# Designing a minibinder against an archaeal NusA-like transcription termination signal-binding factor

Target: MRAFDTQTIRDIIQFEKLSKCSVVDSVFDGDTLYFVVKTKNIYDLIGKDGANIKRISAKVGKNLKVYLYSKDLNRFLSNVFQRKVKRFEVYEEDGRKMIRLFVLSRDKRFIVGQKGNNIKIMGEFLKRQFSITKIDIVELK

Starting binder: MKAKFTIKNYDGGVFEASFSSKNLSAALKFLKEGVNILDESPLKEIEKILMYEDENGIYRAKITFKKIKQ

None of these binders was made or tested, and every structure and outcome is a computed prediction.

## Round 1: Lys32 to Asp, Val35 to Glu, Glu53 to Tyr

Problem: On the binder's helix, Lys32 forms a salt bridge with target Glu16 and hydrogen-bonds to target Val23's backbone, while Val35 rests against target Ile13. The binder's Glu53 grazes target Met1 and Arg2. With these swaps, is binding predicted to drop?

Solution: Yes, sharply, and no reliable complex emerges. Acids facing an acid and a hydrophobic side chain are plausible causes.

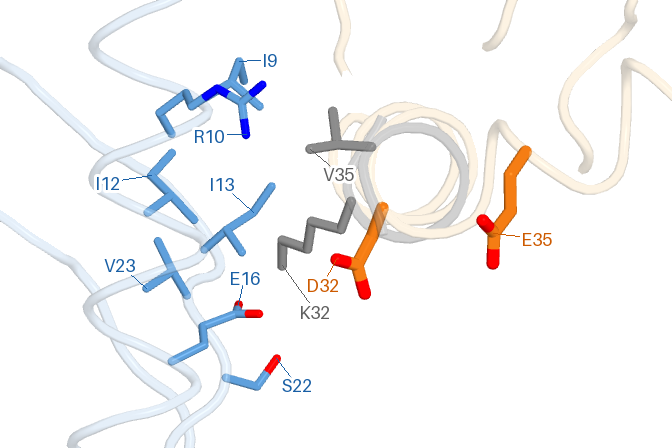
Lys32 to Asp and Val35 to Glu, overlaid on the earlier pose near target Ile13 and Glu16, with old side chains gray, new ones orange and target residues blue. Here and below, any dashes link polar atoms that lie close in one sampled model; the text follows the consensus of the predictions, so the two can differ.

## Round 2: Leu24 to Phe

Problem: Helix residue Leu24 only brushes target Val24, Asp25 and Gln129. What does this swap do to binding?

Solution: It greatly enhances predicted binding, and this becomes the working design. Phe24 packs against target Phe4, Asp25 and Arg128, probably filling space that leucine leaves open. Binder Glu53 gains a salt bridge to target Lys127, while binder Leu28 loses its packing with target Phe4.

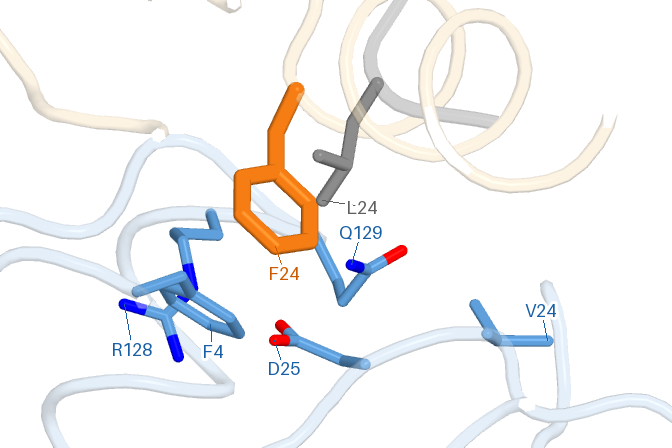
Leu24 to Phe near target Phe4, Asp25 and Arg128.

## Round 3: Lys32 to Glu, Asp39 to Gly, Leu50 to Ile

Problem: Lys32 and Asp39 form salt bridges with target Glu16 and Arg10, respectively. Leu50, on the third strand, skims target Ala3 and Phe4. What is the net effect?

Solution: A large predicted loss. Both bridges vanish, and Glu32, though touching target Ile13, sits near the like-charged Glu16. Ile50 remains peripheral, so the charge changes are the likelier culprits.

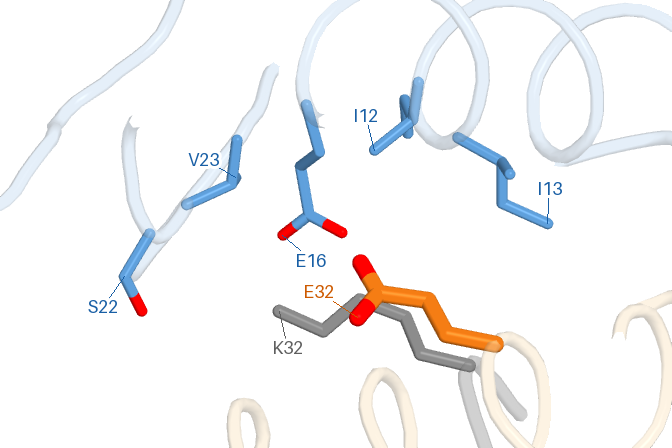
Lys32 to Glu near target Ile13 and Glu16.

## Round 4: Lys32 to Ile, Val35 to Ala, Asp54 to Ser

Problem: Lys32 and Val35 meet target Glu16 and Ile13, while Asp54 has no stable contact. Is binding predicted to fall?

Solution: Yes. Ile32 lies against target Ile12, Ile13 and Glu16, and Ala35 hardly reaches Ile13. Binder Ser25 and Leu28 gain contacts, but these apparently cannot replace lysine's polar bonds and valine's bulk.

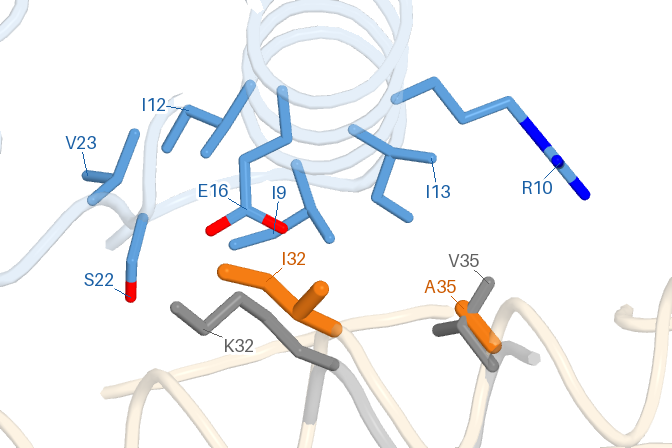
Lys32 to Ile and Val35 to Ala near target Ile12, Ile13 and Glu16.

## Round 5: Glu40 to Asp

Problem: Helix residue Glu40 makes no lasting contact with the target. How does shortening it affect binding?

Solution: It impairs predicted binding. Asp40 makes no lasting contact either, so the interface offers no explanation. Aspartate's weaker preference for helices may matter.

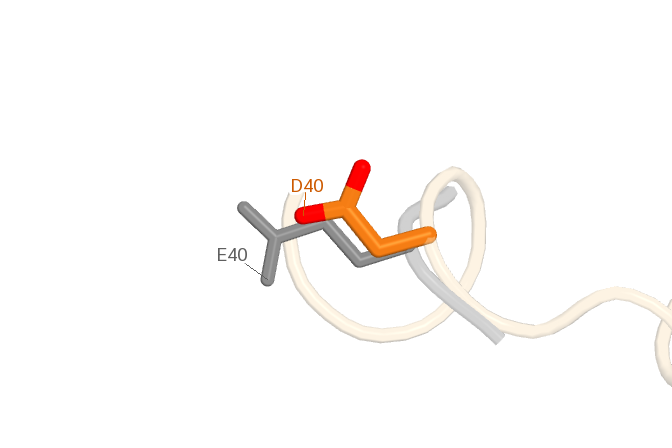
Glu40 to Asp, with no target residue close enough to show.

## Round 6: Ile49 to Phe

Problem: On the third strand, Ile49 hydrogen-bonds through its backbone to target Thr6 and nestles against Thr6 and Ile9. What is the net effect of this swap?

Solution: A heavy predicted loss, with no dependable binding arrangement. The ring is probably too bulky here and may pry the chains apart.

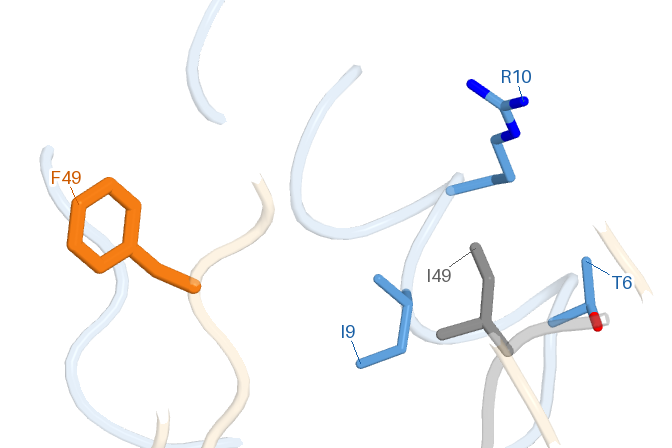
Ile49 to Phe, overlaid on the earlier pose near target Thr6, Ile9 and Arg10.

## Round 7: Lys32 to Trp, Asp39 to Trp, Asp54 to Gly

Problem: Lys32 and Asp39 pair with target Glu16 and Arg10, and Asp54 has no partner. Is binding predicted to drop?

Solution: Yes, steeply, and the binder's placement becomes uncertain. Tryptophan can reproduce neither salt bridge and may also crowd the interface.

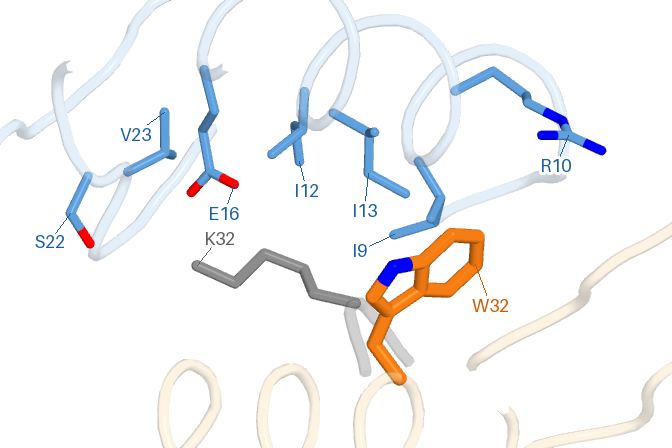
Lys32 to Trp, overlaid on the earlier pose near target Ile13, Glu16 and Val23.

## Round 8: Phe24 to Glu, Leu31 to Trp, Lys32 to His

Problem: Phe24 covers target Phe4, Asp25 and Arg128. Leu31 touches target Ile9, and Lys32 pairs with target Glu16. What happens to binding?

Solution: Predicted binding is severely impaired, leaving no credible complex. Losing the ring, enlarging a packed side chain and replacing lysine with mostly neutral histidine could each contribute.

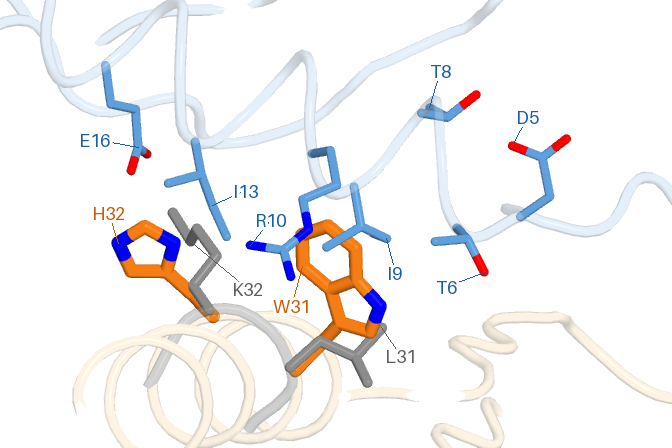
Lys32 to His and Leu31 to Trp, overlaid on the earlier pose near target Ile9 and Glu16.

## Round 9: Phe24 to Ser, Leu50 to Ile, Glu55 to Pro

Problem: Phe24 spans target Phe4, Asp25 and Arg128, Leu50 grazes target Ala3 and Phe4, and loop residue Glu55 has no steady contact. What is the net effect?

Solution: A predicted loss. Ser24 retains only Arg128. Ile50 reaches target Arg2 and binder Met51 gains a backbone bond to target Ala3, seemingly too little to offset the missing ring.

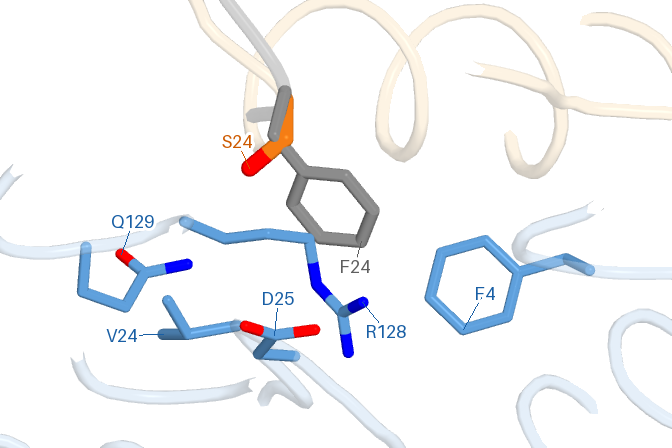
Phe24 to Ser near target Phe4, Asp25 and Arg128.

## Round 10: Phe24 to Leu, Lys32 to Tyr, Glu53 to Thr

Problem: Phe24 leans on target Phe4, while Lys32 and Glu53 bridge to target Glu16 and Lys127. Is binding predicted to weaken?

Solution: Yes, greatly, with no trustworthy placement. Reversing round 2 probably hurts, and removing two charge pairs may compound it.

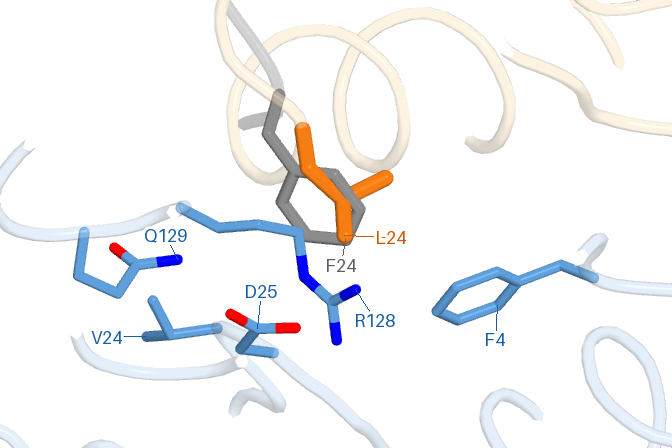
Phe24 to Leu, overlaid on the earlier pose near target Phe4, Asp25 and Arg128.

## Round 11: Phe24 to Asp, Leu28 to Ile, Tyr52 to Asp

Problem: Phe24 contacts target Phe4, Asp25 and Arg128. Helix residue Leu28 lightly touches target Ile9, Ile12 and Val23 through Asp25, and strand residue Tyr52 rests on target Ala3. What do the swaps do?

Solution: They strongly impair predicted binding, and no clear complex forms. Two packing rings become acids, and Asp24 may repel target Asp25.

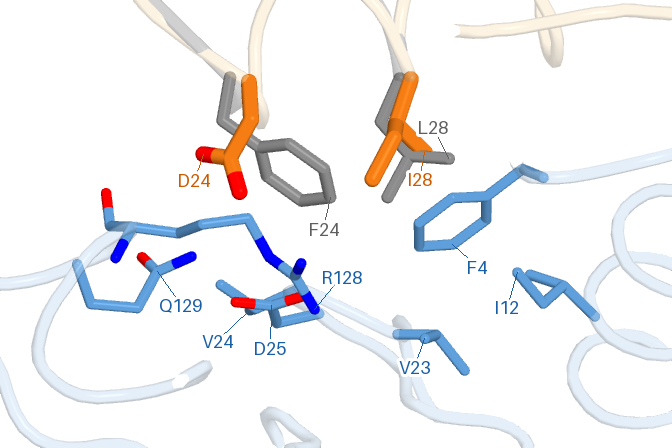
Phe24 to Asp and Leu28 to Ile, overlaid on the earlier pose near target Phe4, Val23 and Asp25.

## Round 12: Phe24 to Leu, Ser25 to Thr, Leu50 to Ile

Problem: Phe24 sits against target Phe4, Asp25 and Arg128. Ser25 brushes target Gln129, and Leu50 skims target Ala3 and Phe4. What is the net effect?

Solution: A large predicted loss. Leu24 keeps only Asp25, the other new residues make glancing contacts, and binder Glu53's bridge to target Lys127 disappears. This largely mirrors round 2, pointing to the lost ring.

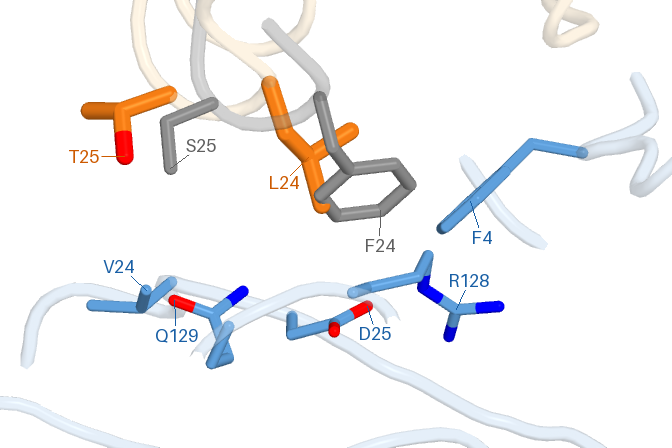
Phe24 to Leu and Ser25 to Thr near target Phe4, Val24 and Asp25.

## Round 13: Phe24 to Trp

Problem: Phe24 packs against target Phe4, Asp25 and Arg128. Is tryptophan predicted to lower binding?

Solution: No, it stays about level, and the working design keeps phenylalanine. Trp24 holds those contacts and adds target Val24 and Ser26, but binder Lys32 loses its bond to target Val23's backbone. The site seems to accept either ring.

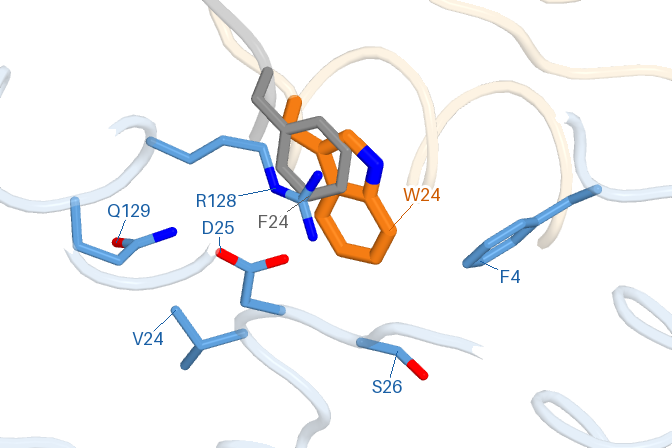
Phe24 to Trp near target Phe4, Asp25, Ser26 and Arg128.

## Round 14: Ser25 to Asn, Ile49 to Leu, Met51 to Leu

Problem: Ser25 grazes target Gln129. Ile49 and Met51 form backbone hydrogen bonds with target Thr6 and Phe4, respectively, and pack against them, with Ile49 also touching Ile9. What happens to binding?

Solution: Predicted binding improves, and all three swaps join the working design. Asn25 hydrogen-bonds to Gln129, both leucines preserve the strand's contacts, and binder Phe24 and Tyr59 now reach target Met1. The new bond and a snugger fit may both help, but no swap is tested alone.

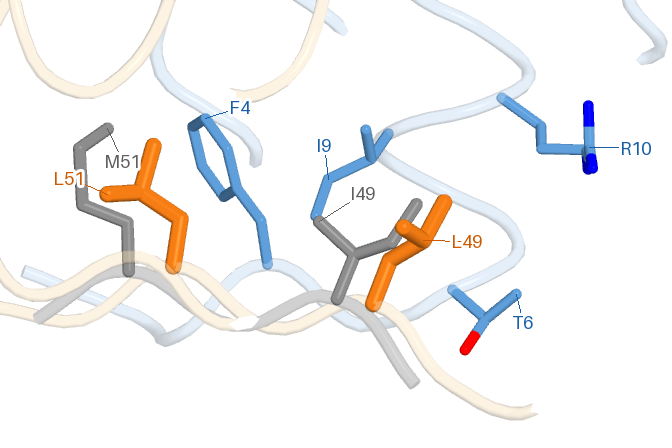
Ile49 to Leu and Met51 to Leu near target Phe4, Thr6 and Ile9.

## Round 15: Leu28 to Phe, Leu31 to Ala, Asn36 to Lys

Problem: Along the helix, Leu28 just reaches target Val23, Leu31 contacts target Ile9, and Asn36 has no stable partner. What is the net effect?

Solution: Essentially none is predicted, so the working design stands. Phe28 spreads across target Phe4, Ile9, Ile12 and Val23 through Asp25. Ala31 still touches Ile9, and Lys36 bridges to target Glu16. Lost packing at binder Phe24, Lys32 and Tyr52 may cancel these gains.

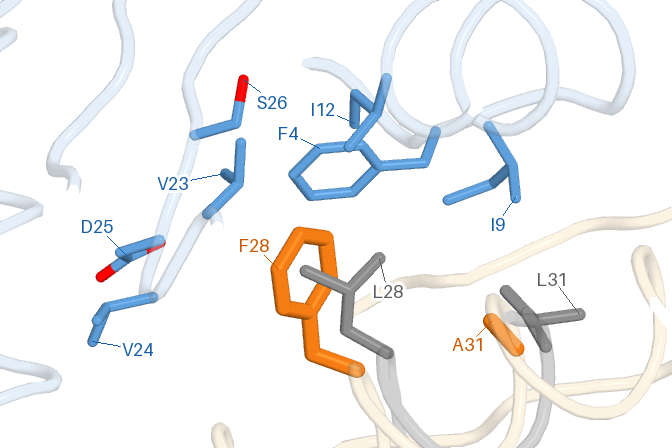
Leu28 to Phe and Leu31 to Ala near target Phe4, Ile9 and Val23.

## Round 16: Lys4 to Asp, Leu28 to Phe, Asn36 to Lys

Problem: Lys4, on the first strand, and Asn36 have no steady contacts, while Leu28 grazes target Val23. Is binding predicted to drop?

Solution: Yes, by a lot. Phe28 again packs widely, but Lys36 makes no salt bridge. Binder Phe24 loses target Met1 and Phe4, and Leu49 loses its bond to target Thr6's backbone. Phe28 may crowd the interface unless position 31 shrinks, or Asp4, which makes no contact, may unsettle the binder's sheet.

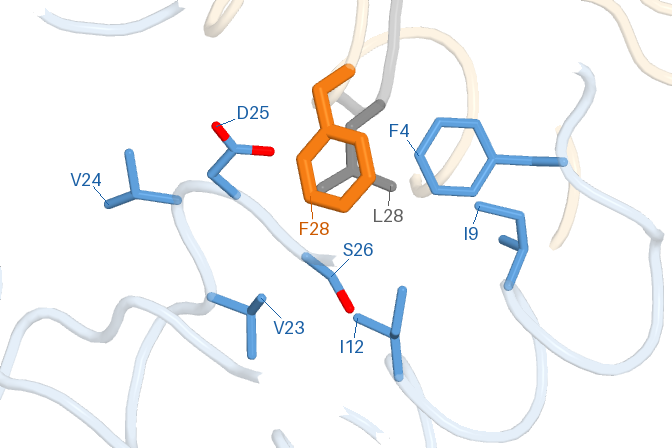
Leu28 to Phe near target Phe4, Ile12 and Val23.

## The resulting design

The best design, from round 14, carries Phe24, Asn25, Leu49 and Leu51. It is predicted to bind far better than the start, through a confidently modelled interface.

Sequence: MKAKFTIKNYDGGVFEASFSSKNFNAALKFLKEGVNILDESPLKEIEKLLLYEDENGIYRAKITFKKIKQ

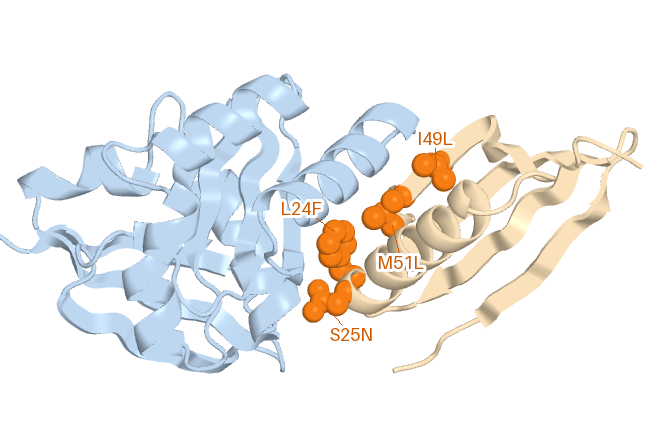
The final complex, with the target pale blue, the binder pale orange and changed side chains as orange spheres.

## What this target wants

The predictions favor an aromatic ring, Phe or Trp, at binder position 24, against target Phe4, Asp25 and Arg128. Beside it, Asn25 offers a hydrogen bond to target Gln129.

They favor hydrophobic, non-aromatic side chains at binder positions 31 and 35, covering target Ile9 and Ile13, and at 49 and 51, where the backbone pairs with target Thr6 and Phe4. Around these, binder Lys32, Asp39 and Glu53 complement target Glu16, Arg10 and Lys127. Every variant replacing Lys32 is predicted to bind worse, though each includes other swaps.

The predictions disfavor phenylalanine at 49, small or acidic residues at 24, and acids facing target Glu16. Extra contacts do not guarantee a gain, and even a swap without target contacts, such as Glu40 to Asp, can lower predicted binding.